# Substitutions in a minibinder against an inhibitor I9 domain-containing protein

The target is an inhibitor I9 domain-containing protein from Agaricaceae.

Target sequence: MLNRYIVVFKETASEGQIEQYIDRLIAEGGKIHANYDALFKGFSAFVPDSLVQLFAQDDLIDYIEADGVVTIQS

Starting binder sequence: SISLADAVDRFVELMMEFLRAVVAEGDFDKADRLIDEIRRYLPIVRRLSPRRRRKLDRIVNKGLRLKRRAERRFGYRRNQ

This is the structural model for those sequences.
């Protein structure tokens, strides 16, 4: 089962390292939803459960957060 | 209500539209509307990256400085 996550990298992560993560994600059956690289190092993606714990433990990852419902104040 | 990822996606889209409005289009009425919308999403996006909160604030503040500089060059007034 694939759930959507927001993945944010530390500033020390190189573009090449991030590309390797994206490649691994796709190889494991995941899918990028949106890439935020224009503003910061991160993306939202559908991440297989097998990779979520690996991403969460990696020193290059600042944080990973599961998608959820939020309220926007008007 | 919206999903968290959709809120982040919308924030990124709005920031890119704002930068285009200021830098490429010179449409400062559009830029003003975009800033108001962006501010609604800032609290959510800043939660997602607490270590990067200062960087996000710097990006937004840089965009605002670019807008004010462009406005002076073209003689734009906010209420015009």
């Amino acid at each position: 089962m694939l759930n959507r996550y927001i993945v944010v990298f530390k500033e020390t992560a190189s573009e090449g390292q991030i590309e390797q993560y994206i490649d691994r994600l796709i190889a494991e059956g995941g899918k990028i939803h949106a890439n935020y690289d224009a503003l910061f190092k991160g993306f939202s993606a559908f991440v297989p459960d097998s990779l979520v714990q690996l991403f969460a433990q990696d020193d290059l990852i600042d944080y990973i957060e599961a998608d959820g419902v939020v309220t926007i104040q008007s | 209500s919206i999903s968290l990822a959709d809120a982040v996606d919308r924030f990124v889209e709005l920031m890119m539209e704002f930068l285009r409005a200021v830098v490429a289009e010179g449409d400062f009425d559009k830029a003003d509307r975009l800033i108001d919308e962006i501010r609604r999403y800032l609290p959510i996006v800043r939660r997602l990256s607490p270590r990067r909160r200062r960087k996000l604030d710097r990006i937004v503040n840089k965009g605002l400085r670019l807008k004010r500089r462009a406005e002076r060059r073209f003689g734009y007034r906010r209420n015009q």

All structures and outcomes described here are computed predictions, and none was measured in an experiment.

## Leu4Ile

Binder Leu4, in the first helix, was replaced by its β-branched isomer. The starting design could not be placed reliably on the target, so the leucine had no known partners. Predicted affinity decreased. The mutant's placement was also uncertain, leaving no contacts to explain the loss.

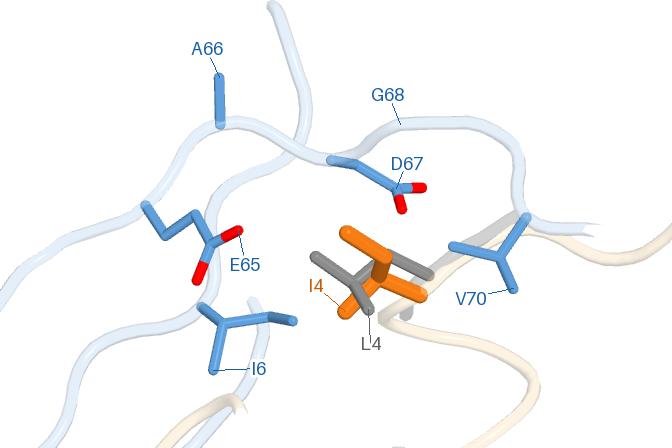
Leu4Ile near target Ile6, Glu65 and Asp67, with the old side chain in gray, the new one in orange and target residues in blue. Only one of the repeated predictions is pictured each time, with dashes for its possible hydrogen bonds; the text counts only contacts that most of the models share.

## Leu4Val

The same leucine was exchanged for the smaller valine. Computed binding went down, and the complex remained ill defined. Valine and isoleucine both suit helices less well than leucine, which may have contributed.

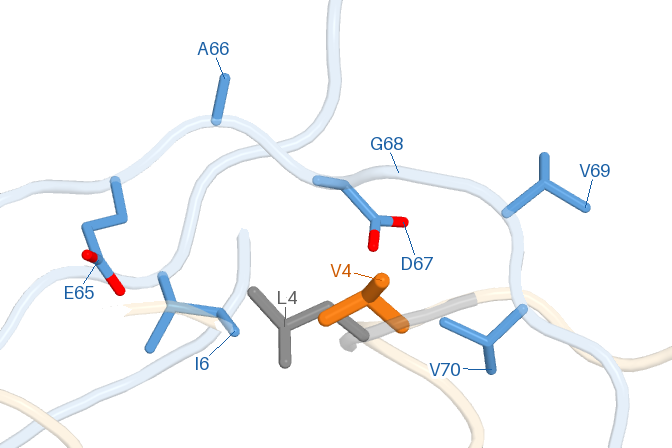
Leu4Val with target Ile6, Glu65, Asp67 and Val70.

## Ile2Leu

Binder Ile2, in the loop before the first helix, had no assignable contacts when it became leucine. The substitution was predicted to be damaging. With neither binder dependably positioned, the cause could not be traced.

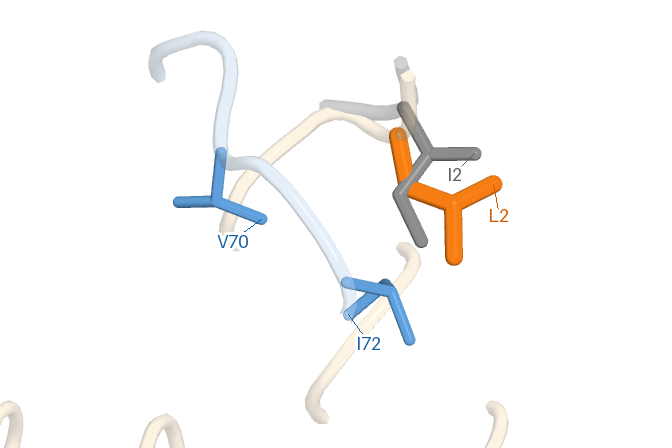
Ile2Leu beside target Val70 and Ile72.

## Leu48Gln

In the binder's second helix, Leu48, whose partners were likewise unknown, gave way to polar glutamine. Relative to the starting design, predicted binding was reduced. No credible binding mode emerged to show why.

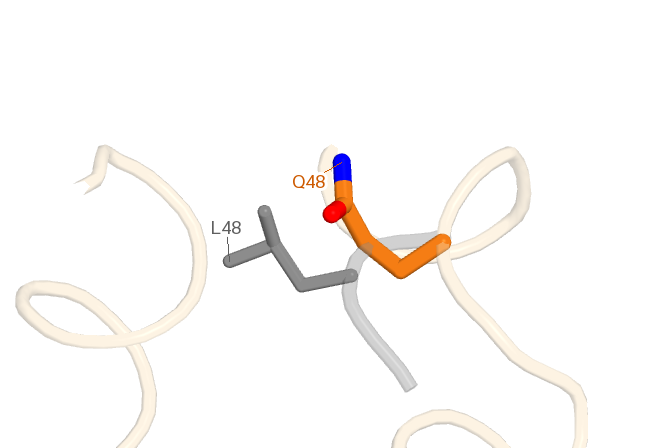
Leu48Gln, with the old binder overlaid on the new pose and no target residue near enough to draw.

## Asp9Ser/Pro50Val

This mutant removed a charge from the binder's first helix and a proline from its third, neither with established contacts. The predicted effect was negative. The placement stayed unresolved, and the two substitutions could not be judged separately.

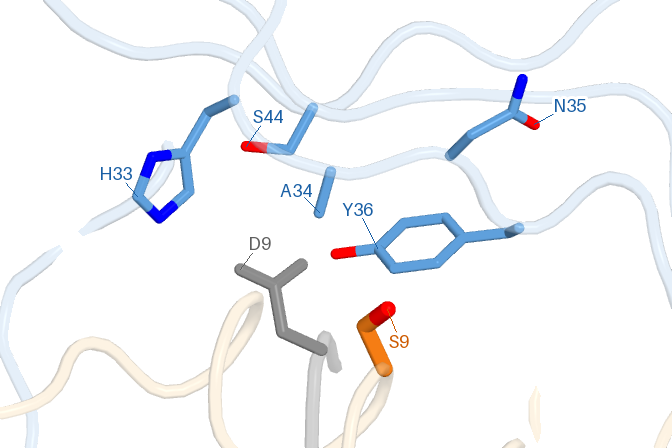
Asp9Ser with target His33, Asn35 and Tyr36.

## Leu4Met

Binder Leu4 was next changed to flexible, unbranched methionine. Predicted affinity fell below that of the starting design, again without a trustworthy interface. Methionine is comfortable in helices, so helix preference alone could not account for the losses at this position.

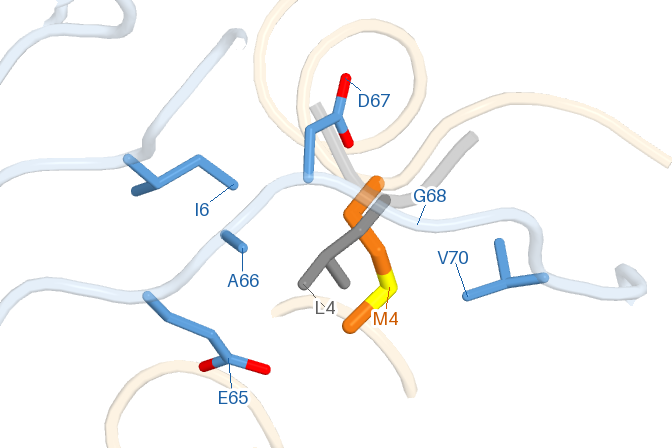
Leu4Met near target Ile6, Glu65 and Gly68.

## Ala5Gly

Replacing binder Ala5, which had no defined partners, with glycine removed a methyl group from the first helix. Computed binding went down. The mutant's position was uncertain too, but glycine offers less nonpolar surface and loosens helices, and either could have mattered.

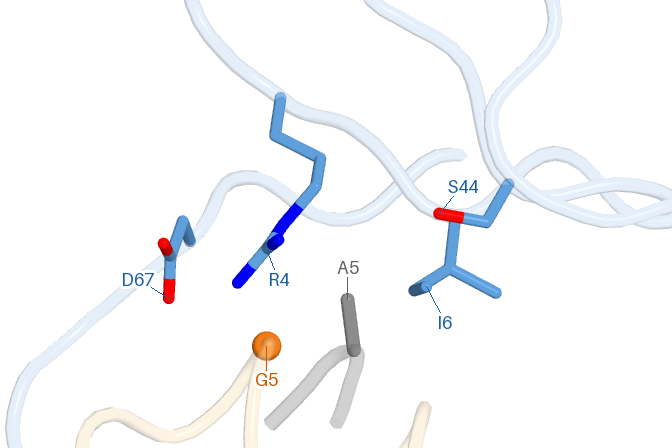
Ala5Gly with target Arg4, Ile6, Ser44 and Asp67.

## Ala5Asp/Arg52Asn

An acid was introduced at binder position 5, while Arg52 in the third helix became a short, neutral amide. Neither original residue had reliable contacts. The pair was predicted to be damaging, and no clear interface appeared from which to apportion the effect.

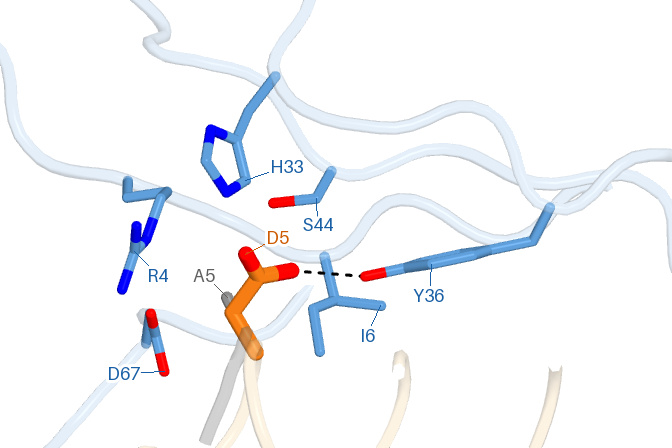
Ala5Asp among target Arg4, Ile6, His33 and Asp67.

## Asp9Pro

Binder Asp9, still without known partners, was changed to proline. Predicted binding was reduced. The model gave no firm orientation, although proline lacks a backbone amide hydrogen and may have distorted the first helix.

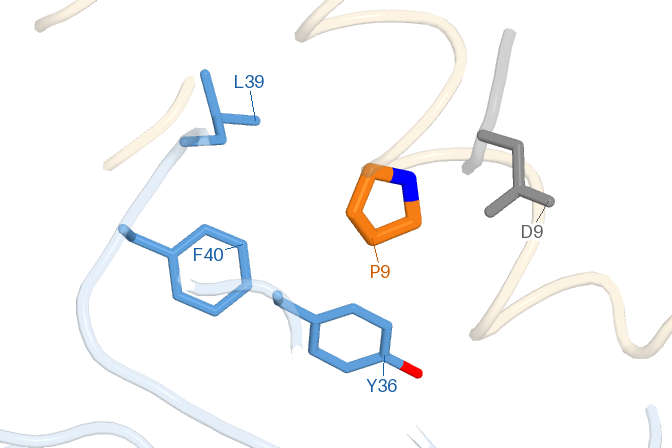
Asp9Pro with target Tyr36, Leu39 and Phe40, the old binder overlaid on the new pose.

## Leu4Ala/Leu48Gln

Both binder leucines, of undetermined contacts, were replaced together. Predicted affinity decreased, and the complex stayed unresolved. Leu48Gln had been unfavorable alone, so the part played by the alanine was unclear.

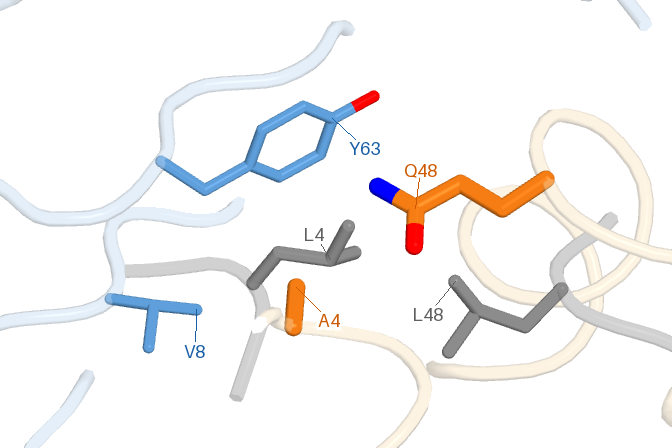
Leu4Ala/Leu48Gln with target Val8 and Tyr63, the old binder overlaid on the new pose.

## Ala5Val

Binder Ala5, unplaced in the starting design, was enlarged to valine. The substitution was predicted to be advantageous, and this mutant became the best design so far.

The binder now adopted a well-defined position. Val5 rested against Arg4, Ile6, His33 and Ser44 on the target's strands and against Asp67 in a loop, while its backbone formed a hydrogen bond to Asp67. The added methyl groups probably filled space over the sheet and anchored the helix. That reading fit the earlier mutants, since glycine offered nothing to pack and aspartate would have brought a charge close to target Ile6 and Asp67.

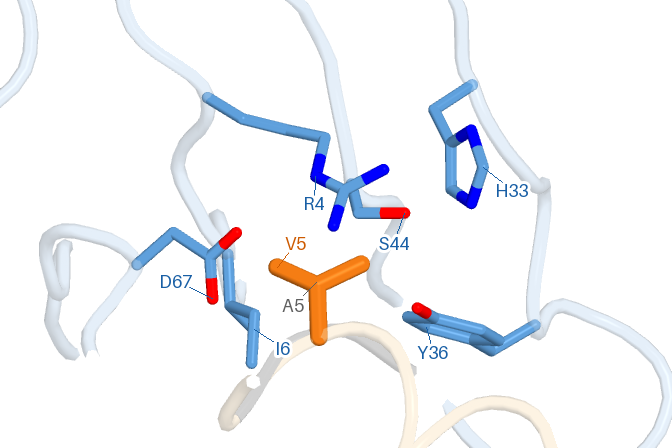
Ala5Val among target Arg4, Ile6, His33, Ser44 and Asp67.

## Ser3Arg/Val8Glu

Two charged residues were introduced into the Ala5Val design. Binder Ser3, just before the first helix, had hydrogen-bonded to target Arg4 and Asp67, and binder Val8, within it, had lain against target Ile6 and Tyr36.

Computed binding went down sharply, and Ala5Val remained the best design so far. The defined binding mode was lost. Arginine may have been repelled by target Arg4, and glutamate may have been costly to bury on a hydrophobic patch, but neither was tested alone.

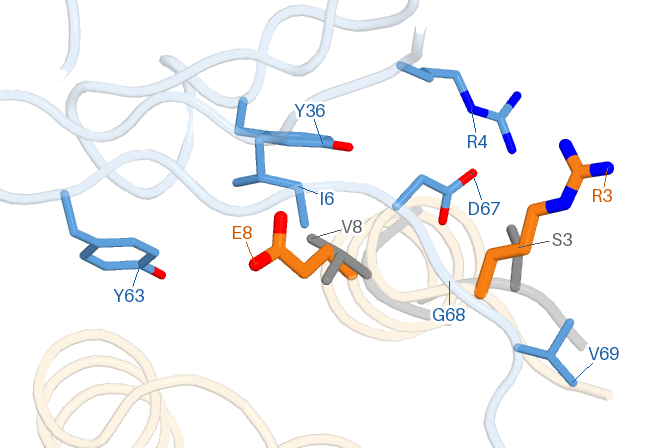
Ser3Arg/Val8Glu overlaid on the earlier design's pose, with target Arg4, Ile6, Tyr36 and Asp67.

## Arg52Met

Binder Arg52, which formed a salt bridge with target Asp62 and leaned on Tyr63, was changed to methionine. Predicted affinity increased greatly, and Ala5Val/Arg52Met became the best design so far.

Met52 contacted different target residues, Ile6 and Phe40. Binder Arg51 took over the contact with target Tyr63, and binder Lys55 reached target Val8. Meanwhile, binder Tyr41 and Ile44 left target Ile72, and Ile44 also left Val70. Burying a long nonpolar side chain apparently outweighed these losses and an exposed salt bridge. The asparagine tried earlier, alongside Ala5Asp, could not have offered such packing.

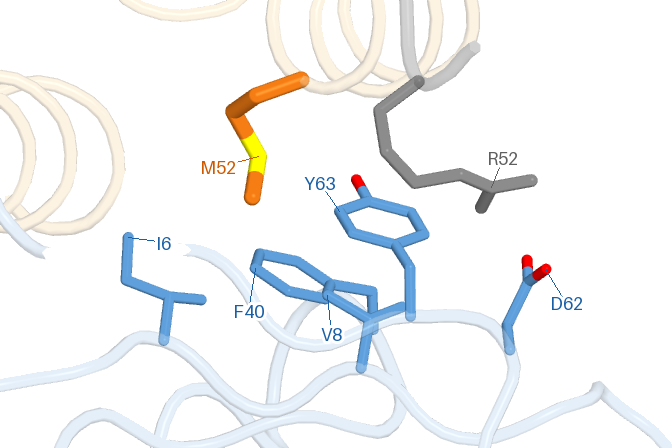
Arg52Met with target Ile6, Phe40, Asp62 and Tyr63.

## Arg51Lys

Binder Arg51, lying against target Tyr63 from the third helix, was replaced by lysine. Predicted binding was essentially unchanged, and the substitution was not carried forward.

Lys51 kept the tyrosine contact, although binder Leu4 no longer touched target Glu65. Either long, basic side chain could evidently lie along the ring, suggesting that the guanidinium group was dispensable in this design.

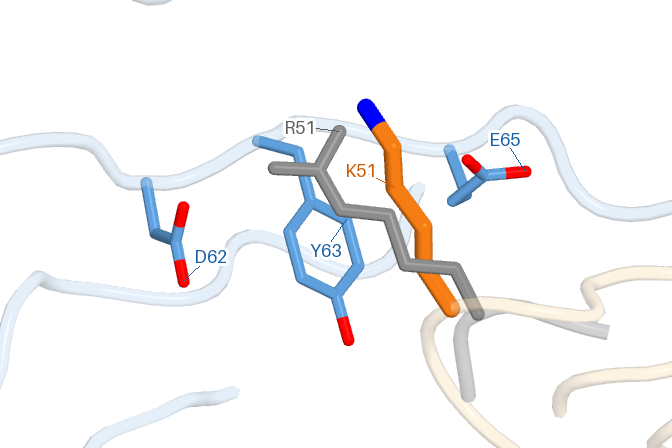
Arg51Lys beside target Asp62, Tyr63 and Glu65.

## Leu4Lys/Leu48Phe

In the Ala5Val/Arg52Met design, binder Leu4 touched target Ile6 and Glu65, and its backbone hydrogen-bonded to Asp67 and the backbone of Gly68. Binder Leu48 covered target Gly68, Val69 and Val70. Changing them to lysine and phenylalanine was predicted to be tolerated, with no clear gain, so neither was retained.

Lys4 preserved the backbone hydrogen bonds and gave up target Ile6, adding a salt bridge to Glu65 and a hydrogen bond to the backbone of Ala66. Phe48 met target Glu65 and Val70. Binder Ile44 regained target Val70, and binder Arg47 and Arg51 bonded to the target backbone at Thr71 and Asp62, respectively. However, hydrogen bonds from binder Ser3 to target Asp67 and from binder Ser49 to target Glu65 disappeared, as did the packing of binder Val8 on target Ile6. Gains and losses seemingly cancelled.

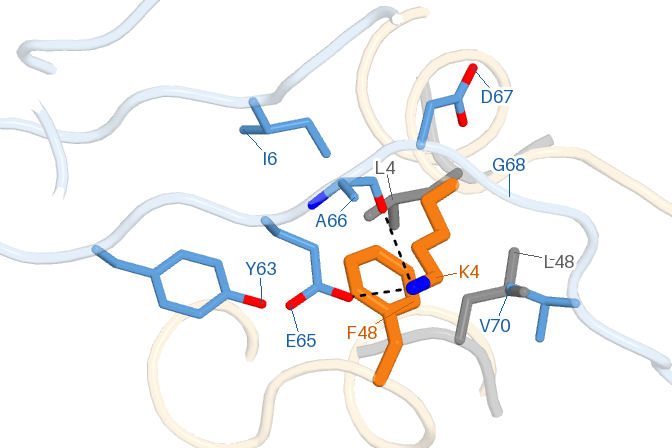
Leu4Lys/Leu48Phe with target Ile6, Glu65, Ala66, Asp67 and Val70.

## Leu48Gln/Ile59Val

Again starting from Ala5Val/Arg52Met, binder Leu48, over target Gly68 to Val70, became glutamine. Binder Ile59, which met target Leu39 and Phe40 from the third helix, was shortened to valine. The predicted effect was positive, and both substitutions were kept.

Gln48 touched only target Val70, while Val59 retained both of the isoleucine's partners. Binder Arg51 gained a salt bridge to target Glu65 and a backbone hydrogen bond to Tyr63. Binder Leu56 reached target Phe40, and Lys55 left target Val8. The third helix may have settled more closely, though neither substitution could be credited individually. Leu48Gln had been unfavorable in the starting design, so either its effect depended on context or Ile59Val outweighed it.

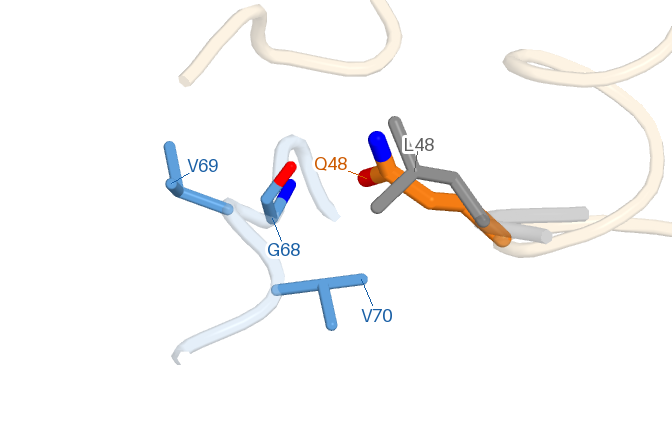
Leu48Gln beside target Gly68, Val69 and Val70.

## What the target wants from a binder

The best design overall was Ala5Val/Leu48Gln/Arg52Met/Ile59Val, with a confidently modelled interface and far better predicted binding than the starting design.

Final binder sequence: SISLVDAVDRFVELMMEFLRAVVAEGDFDKADRLIDEIRRYLPIVRRQSPRMRRKLDRVVNKGLRLKRRAERRFGYRRNQ

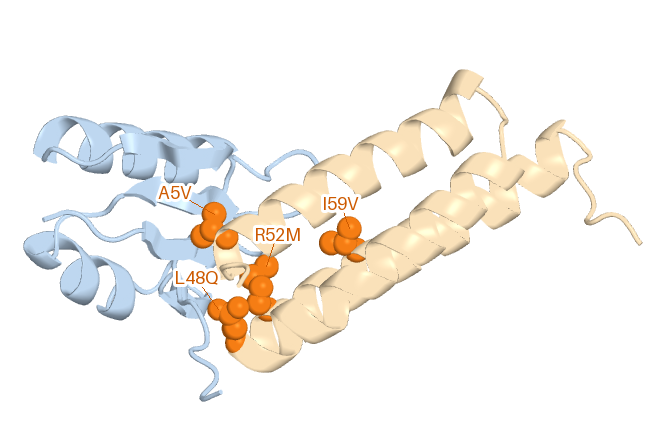
The final complex, with the target in pale blue, the binder in pale orange and the side chains that differ from the start as orange spheres.

The predictions favored nonpolar coverage of the target's sheet and adjoining loop. The clearest requirements were a compact hydrophobic residue at binder position 5, over target Ile6 and Ser44, and a long one at position 52, reaching Ile6 and Phe40. Binder Val8, Val12, Met15, Met16, Leu56 and Val59 extended this coverage across target Tyr36, Ala38, Leu39 and Phe40, although most were never varied.

Polar contacts bordered this core. Binder Ser3 and the backbone at positions 4 and 5 engaged target Asp67, and Ser49 and Arg51 engaged Glu65. Binder Asp6 paired with target Arg4, Asp9 with His33 and Tyr36, and Lys55 with Glu11. Position 51 accepted either long basic residue, while positions 4 and 48 allowed some variety in paired substitutions once the binder was anchored.

The predictions argued against glycine at position 5, proline at position 9, and the combination of arginine at position 3 with glutamate at position 8. Swapping Leu4 or Ile2 for other hydrophobic residues was also disfavored, though only in designs of uncertain placement. Above all, the models favored keeping buried positions nonpolar and leaving charges at the rim, beside complementary target residues.